Client: The target is the head-tail joining protein from an unclassified Sphingobium: MRPDEEAALADIRAAFSETVIYTGAGLASKPIPAVRMEDGAPAFQGAGSTLRKITFEIAQADLPSEPRKGDLLVSDGVECKVIDRTRRDDVAAWWLVVQA

The starting antibody Fv, numbered sequentially along each chain, is: VH: DVQLQESGPSLVKPSQTLSLTCSVTGDSVTSEAWSWIRKFPGNRLEYMGYVNENGNSIYNPSLKSRISITRDTSKNQYYLDLNSVTTEDTATYYCANLLLEYWGQGTLVTVSA VL: DIVLTQSPATLSVTPGNSVSLSCRASQSVLYILHWYQQKSHESPRLLIKFANKRISGIPSRFSGSGSGTDFTLSINSVETEDFGMYFCQQSYNQQFTFGGGTKLEIK

In silico complex, binder last:
């Protein structure tokens, strides 16, 4: 990725990011920026309830190693587990699907 | 149900190495990071360090020259080695997971001549 | 180094009364502050994580508040089983430190 493209991506992430607390991928309760991309579909959660899936975009530079299923992501005090991950080299990021 | 149990000597002489074992049941030692904590007489707690899920260890800087935390995946155990102990290392030693949610029962280690 | 200062060091209370325990951090830890209870001859027990999230099974008389540098553990209508030591602990940015503790004792 070219330096001017990296700077533009950093500006976009700063504008739309929230702080999440990440444990895993070599991190221990570390606050890092993440961009929320709501990708939820209803999922069964007991009789007649639904579970919500959320996707977060996290820059590859903010994770020392590959994120794993079961990593902990805390968003606004809500504990979520990583249930899927997609490597996005085109934007130097990981897309992490999490579930509360 | 995760359970942690400390084992090792209750008495260590000054200048020796304090060596403790934490046995993990109900979870794999490779599935999380694992910590050692100690409580001194007078109720002061000190975080000593952890071994992460990749087997790399991170230590409290005040102990870095004397401490080693390692694991054995085949035994599902992790270990504390504290070198060159003095009477100031007398404490109750606890194992716990990284986020300090599950604790062992603790083991008192006395450092005395 | 992030220092956590707990006050008071000792708090005497008659059962049934309410109390507040203070923890102050030397720099901001956001909301990454946790509270533990330790009774004599027991291991520490996690009560509150992330400043205000009560752990499952902890009585509702325990609550936490605060962010940044100033944090409070509140116990409404203290019961006799609540006496013991209370510690705050922070894990901001991979640094783990404990406060010096508050002893809660019967008046």
């Amino acid at each position: 990725m070219r330096p001017d493209e990296e700077a533009a991506l950093a500006d976009i992430r700063a504008a739309f990011s929230e702080t999440v607390i990440y444990t895993g991928a070599g991190l221990a309760s570390k606050p890092i920026p993440a961009v929320r991309m709501e990708d939820g579909a209803p999922a069964f959660q007991g009789a007649g309830s639904t579970l919500r899936k959320i996707t977060f975009e996290i820059a590859q530079a903010d994770l020392p190693s590959e994120p794993r299923k079961g990593d902990l992501l805390v968003s606004d005090g809500v504990e979520c587990k990583v249930i899927d991950r997609t490597r996005r080299d085109d934007v130097a990021a990981w897309w992490l699907v999490v579930q509360a | 149900d995760v359970q942690l149990q400390e084992s090792g000597p209750s008495l260590v002489k000054p200048s020796q190495t304090l060596s403790l074992t934490c046995s993990v049941t109900g979870d794999s030692v490779t599935s999380e990071a694992w910590s050692w904590i100690r409580k001194f007489p007078g109720n002061r707690l000190e975080y000593m360090g952890y071994v992460n899920e990749n087997g790399n260890s991170i230590y409290n800087p005040s102990l870095k020259s004397r401490i080693s935390i390692t694991r054995d995946t085949s035994k599902n155990q992790y270990y504390l080695d504290l070198n060159s102990v003095t009477t100031e290392d007398t404490a109750t030693y606890y194992c716990a997971n990284l986020l300090l949610e599950y604790w062992g029962q603790g083991t008192l280690v006395t450092v005395s001549a | 180094d992030i220092v956590l200062t707990q006050s008071p060091a000792t708090l005497s209370v008659t059962p049934g009364n309410s109390v507040s325990l203070s923890c102050r951090a030397s720099q901001s830890v956001l909301y990454i502050l946790h509270w533990y209870q330790q009774k004599s001859h027991e291991s520490p027990r996690l009560l509150i994580k992330f400043a205000n999230k009560r752990i499952s099974g902890i009585p509702s008389r325990f609550s936490g508040s605060g962010s940044g540098t100033d944090f409070t553990l509140s116990i409404n209508s203290v019961e006799t089983e609540d006496f013991g030591m209370y510690f705050c602990q922070q894990s901001y940015n991979q640094q783990f430190t404990f406060g010096g503790g508050t002893k809660l004792e019967i008046k």

Consultant: Every structure and binding outcome here is a computer prediction, not a measurement.

Client: What is your verdict on heavy N54Y with light Y92A: tighter, looser or the same?

Consultant: About the same, as predicted. In CDR-H2, N54 hydrogen-bonds to the target's R68, whereas tyrosine rests against target A25, S65 and R68 and bonds to E66's backbone. In CDR-L3, alanine gives up Y92's contact with target P31. Gains and losses may cancel, and neither mutation is kept.

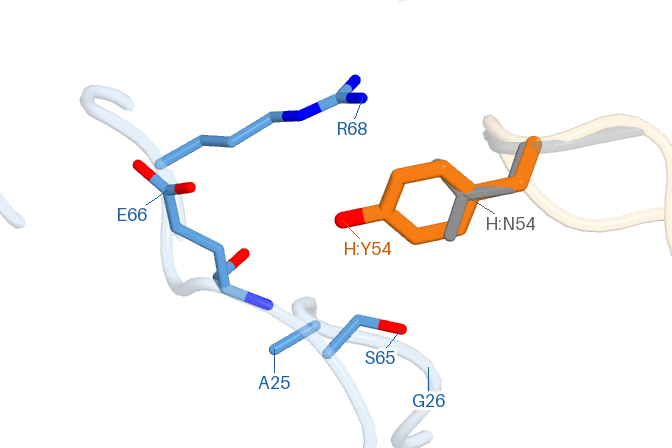
Heavy N54Y near target A25, S65, E66 and R68, with the old side chain gray, the new one orange and target residues blue. These views use one predicted model apiece and draw its polar contacts as dashes; a bond that most other predictions lack is treated as absent in the text.

Client: Is heavy E53W with light N93T better, worse or a tie?

Consultant: Worse, by prediction. Heavy E53 hydrogen-bonds to the backbone of target A25, while light N93 only grazes target S29 to P31. The variant has no reliable placement, and neither mutation can be singled out.

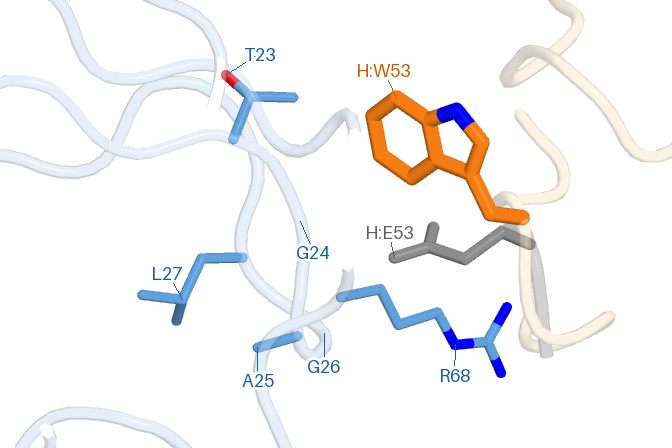
Heavy E53W overlaid on the template's pose, beside target T23 to L27 and R68.

Client: Is binding impaired by light Q94E?

Consultant: No, predicted binding is enhanced, and this becomes the template. Glutamate retains glutamine's hydrogen bonds to the backbone of target A28 and trades contact with target L27 for K30, whose positive charge plausibly suits an acid. Elsewhere, heavy E53 engages target G24 and G26, and light N93 meets target P31, though heavy N54 loses its bond to target R68.

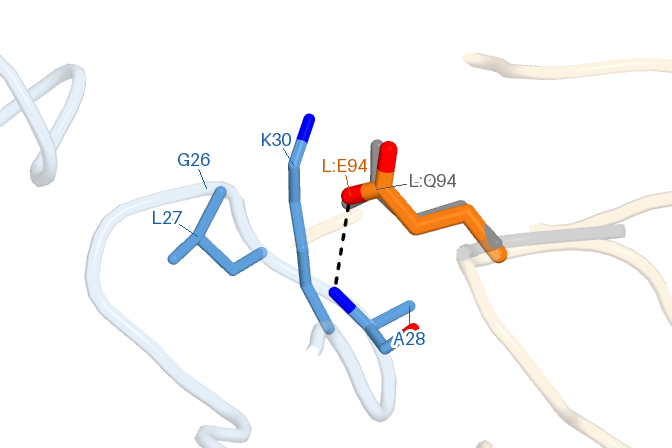
Light Q94E beside target G26, L27, A28 and K30.

Client: Does light F96E reduce binding?

Consultant: Yes, predicted binding falls sharply. This CDR-L3 phenylalanine sits against the target's A28, and with glutamate the complex has no dependable structure. A charge is probably a poor partner for alanine's methyl group.

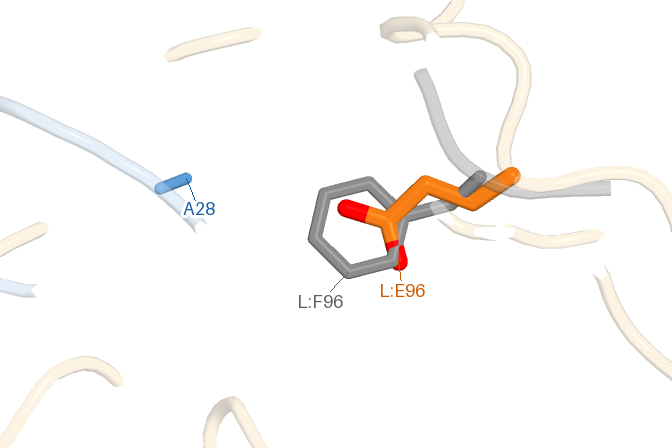
Light F96E overlaid on the template's pose, near target A28.

Client: How does light F96V affect the bound state?

Consultant: The modelled bound state is strongly destabilised, again without a trustworthy pose. Valine is nonpolar but much smaller, so covering target A28 seems to take more than hydrophobicity.

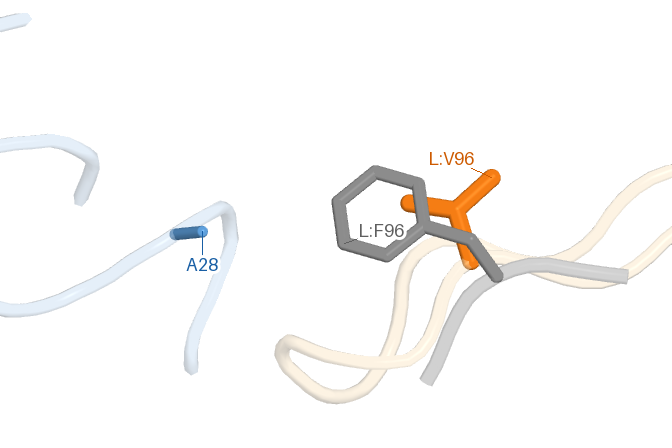
Light F96V near target A28.

Client: What verdict would you give light E94I?

Consultant: Very unfavourable; predicted binding goes down. Isoleucine removes the acid beside target K30, and its branched shape may disturb the backbone pairing with target A28. The pose is too uncertain to confirm either explanation.

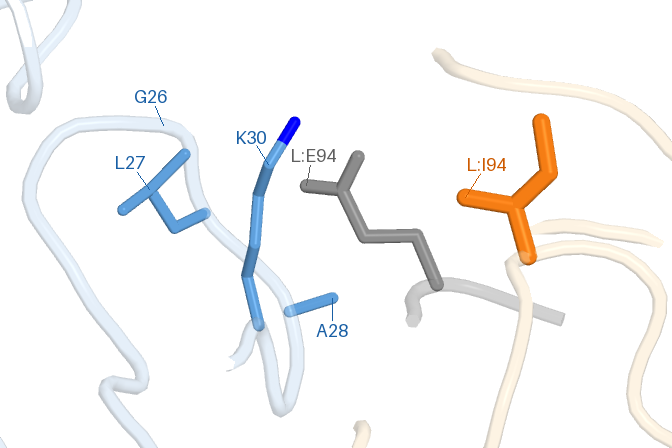
Light E94I overlaid on the template's pose, beside target G26 to A28 and K30.

Client: Tighter, looser or the same with light N93S and E94L?

Consultant: Much looser in the prediction, with no credible placement. In the template, these neighbours form backbone hydrogen bonds with target S29 and A28, respectively. Another hydrophobic residue at light 94 is a plausible cause, but serine may contribute.

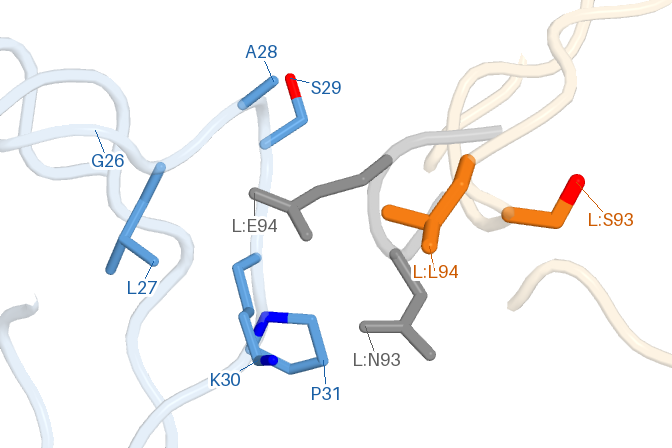
Light N93S and E94L overlaid on the template's pose, along target G26 to P31.

Client: How would you tag light I32L with E94D: better, worse or tie?

Consultant: A predicted tie, so the template stays. In CDR-L1, leucine meets target I21 as isoleucine does. The shorter aspartate loses the bonds to target A28 and the contact with K30, and light F96 also leaves that alanine. New hydrogen bonds from light S91 to target S29 may compensate.

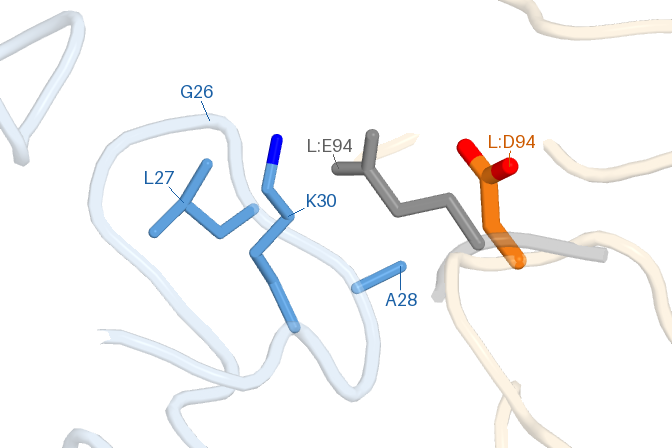
Light E94D beside target G26 to A28 and K30.

Client: Do light F50R and S91L impair binding?

Consultant: Yes, severely, according to the model, which cannot settle on a pose. F50 in CDR-L2 lies against target V74 and E79, while S91 only brushes target A28 and S29. Losing the ring or crowding a small site could each be responsible.

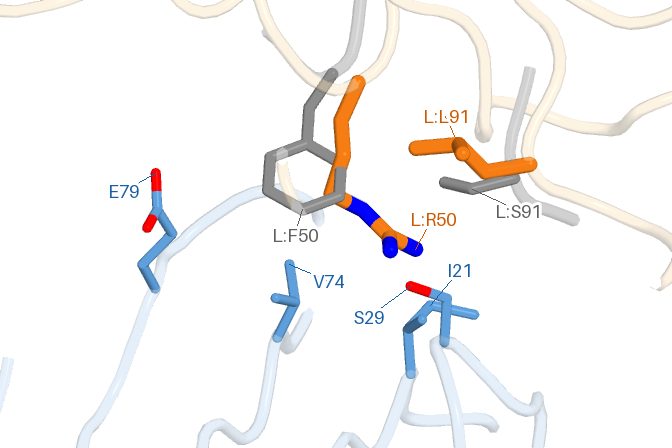
Light F50R and S91L overlaid on the template's pose, near target I21, S29, V74 and E79.

Client: Does light S91D reduce binding?

Consultant: No, it increases predicted binding and joins the template. Where serine makes only glancing contact, aspartate hydrogen-bonds to target S29. Its slightly longer reach and acceptor oxygens appear to suit that polar residue.

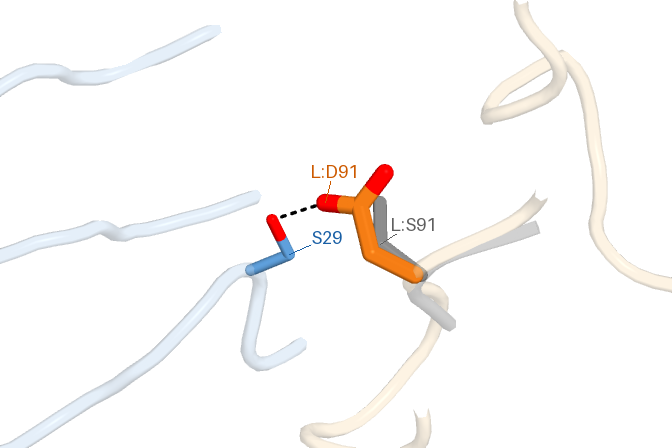
Light S91D beside target S29.

Client: What do heavy L98P and light K49N do to the bound state?

Consultant: They are predicted to destabilise it greatly, leaving its structure uncertain. L98 in CDR-H3 touches target A28, and framework K49 forms a salt bridge with target E79. Proline constrains the loop and asparagine removes the charge, so either could matter.

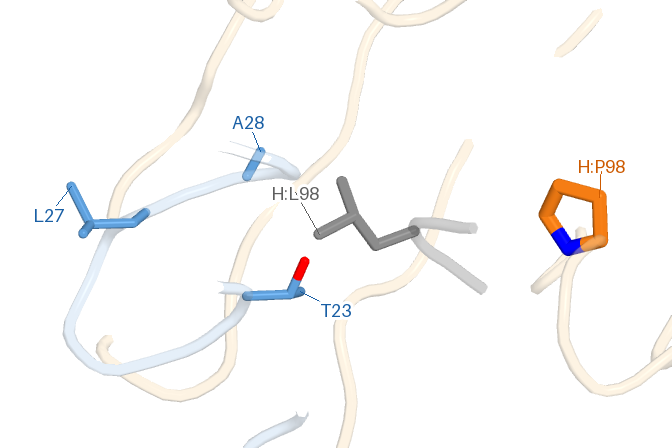
Heavy L98P overlaid on the template's pose, near target T23, L27 and A28.

Client: Your verdict on heavy T30W with light I32Q?

Consultant: Favourable; predicted binding goes up, and both enter the template. In CDR-H1, tryptophan only skims target R68, losing T30's backbone hydrogen bond to it. Glutamine preserves the contact with target I21. The gain may be indirect: heavy N52 now touches target G26 and bonds to its backbone, and light Y31 reaches target D76. Neither mutation can take sole credit.

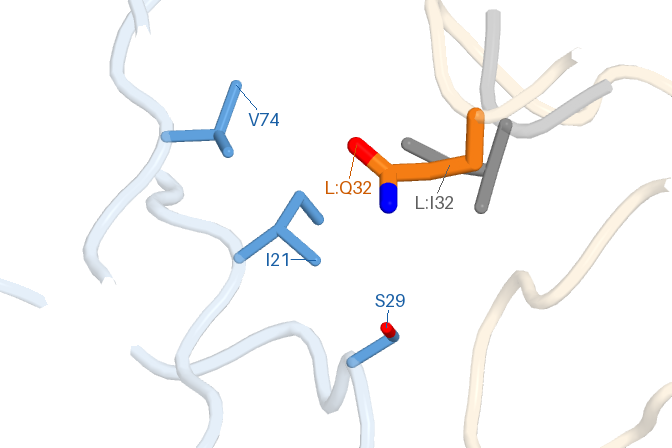
Light I32Q near target I21, S29 and V74.

Client: Is light F96W tighter, looser or the same?

Consultant: Far looser, as modelled. Tryptophan still contacts target A28, but heavy N52 no longer sits snugly against target G26. The larger ring may shift the fit. Given the glutamate and valine results, this site seems to need phenylalanine's size as well as its nonpolar character.

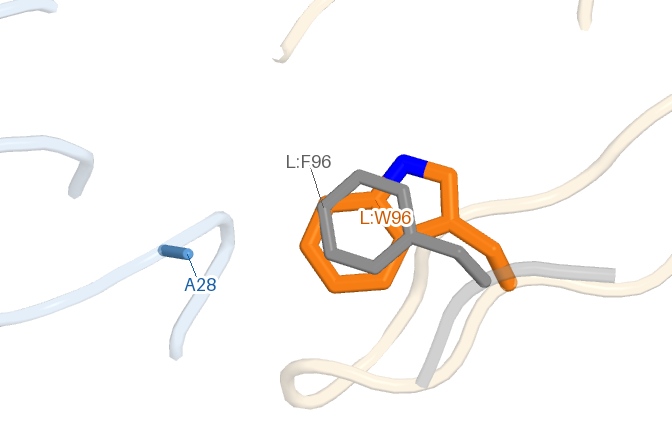
Light F96W near target A28.

Client: Better, worse or a tie for heavy Y50E?

Consultant: Much worse in the prediction. This CDR-H2 tyrosine also covers target A28, which glutamate hardly reaches. Heavy N52 loses its hold on target G26, and heavy E101 comes near the like-charged target E79. The ring probably helps seat the neighbouring contacts.

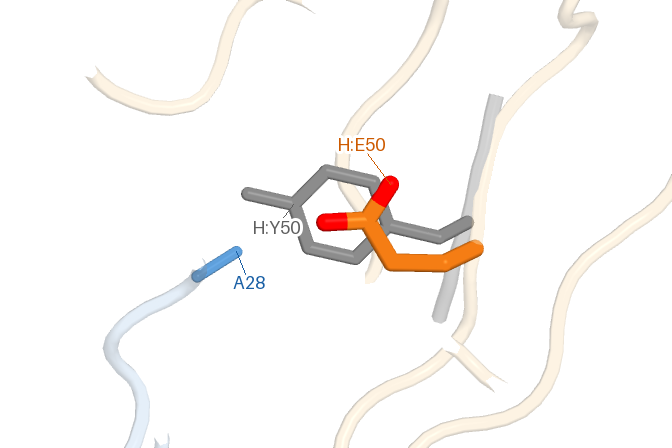
Heavy Y50E near target A28.

Client: Is binding impaired by light E94Y?

Consultant: Yes, predicted binding is badly impaired. Tyrosine touches target L27, A28 and K30, but the hydrogen bonds to A28 disappear, as does heavy N52's packing against target G26. Aspartate also loses those bonds in a variant that ties, so the missing charge or added bulk probably matters too.

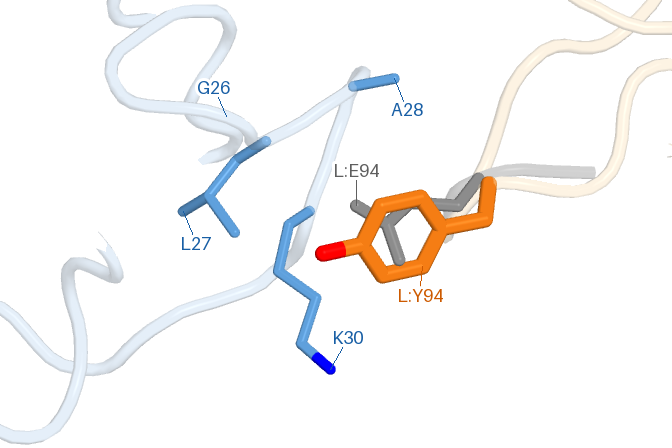
Light E94Y beside target G26 to A28 and K30.

Client: Does heavy L98R reduce binding?

Consultant: Yes, the model expects a reduction. Arginine reaches target T23 and hydrogen-bonds to L27's backbone, but gives up leucine's contact with target A28. Heavy N52's fit against target G26 loosens too. The new bond apparently cannot repay the lost packing.

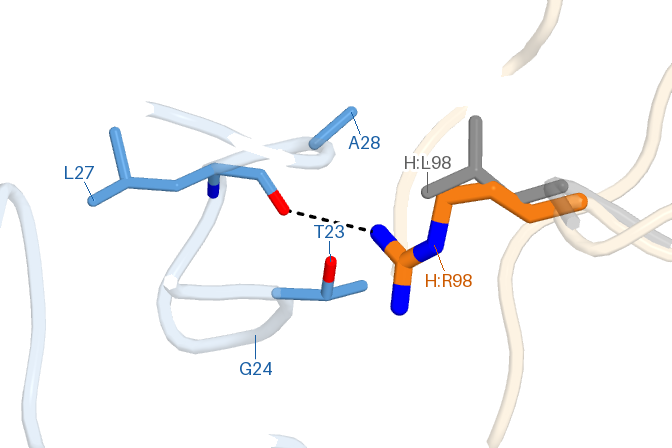
Heavy L98R near target T23, G24, L27 and A28.

Client: How do light Q32I and D91S affect the bound state?

Consultant: It is strongly destabilised in the prediction. Both restore starting residues. Isoleucine still meets target I21, but serine scarcely touches target S29, which aspartate contacts directly. Heavy N52 releases target G26, and light Y31 moves from target D76 to V74. Heavy W30 remains, so it seems unable to sustain the gains alone.

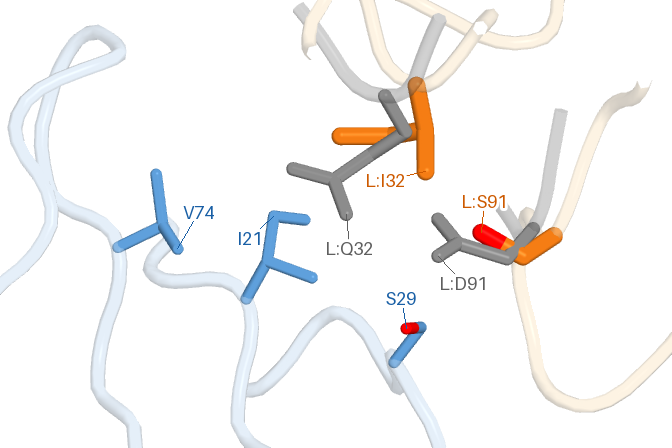
Light Q32I and D91S near target I21, S29 and V74.

Client: Which design is best overall?

Consultant: The one carrying heavy T30W and light I32Q, S91D and Q94E. It has a confidently modelled interface and is predicted to bind far better than the start: VH: DVQLQESGPSLVKPSQTLSLTCSVTGDSVWSEAWSWIRKFPGNRLEYMGYVNENGNSIYNPSLKSRISITRDTSKNQYYLDLNSVTTEDTATYYCANLLLEYWGQGTLVTVSA VL: DIVLTQSPATLSVTPGNSVSLSCRASQSVLYQLHWYQQKSHESPRLLIKFANKRISGIPSRFSGSGSGTDFTLSINSVETEDFGMYFCQQDYNEQFTFGGGTKLEIK

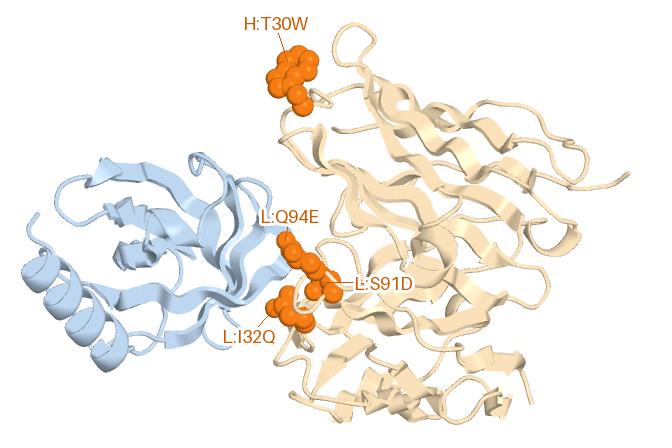
The final complex, with the target pale blue, the binder pale orange and side chains that differ from the start as orange spheres.

Client: What does this target want from a binder?

Consultant: The predictions favour a close fit along the target's A28 to P31 strand. Target A28 is best surrounded by the rings of heavy Y50 and light F96 and the aliphatic heavy L98. Beside these, CDR-L3 favours acids, with D91 against target S29 and E94 against target K30, while the backbones of light N93 and E94 pair with the strand.

Around that core, the best model has polar heavy N52 and E53 bonding to target G26's backbone, light Q32 against target I21, aromatic light F50 over target L72 and V74, and light K49 and K53 forming salt bridges with target E79. Support for these is less direct, since none is mutated alone.

The predictions argue against charges at the three positions covering target A28, against shrinking or enlarging light F96, and against hydrophobic or aromatic replacements for light E94.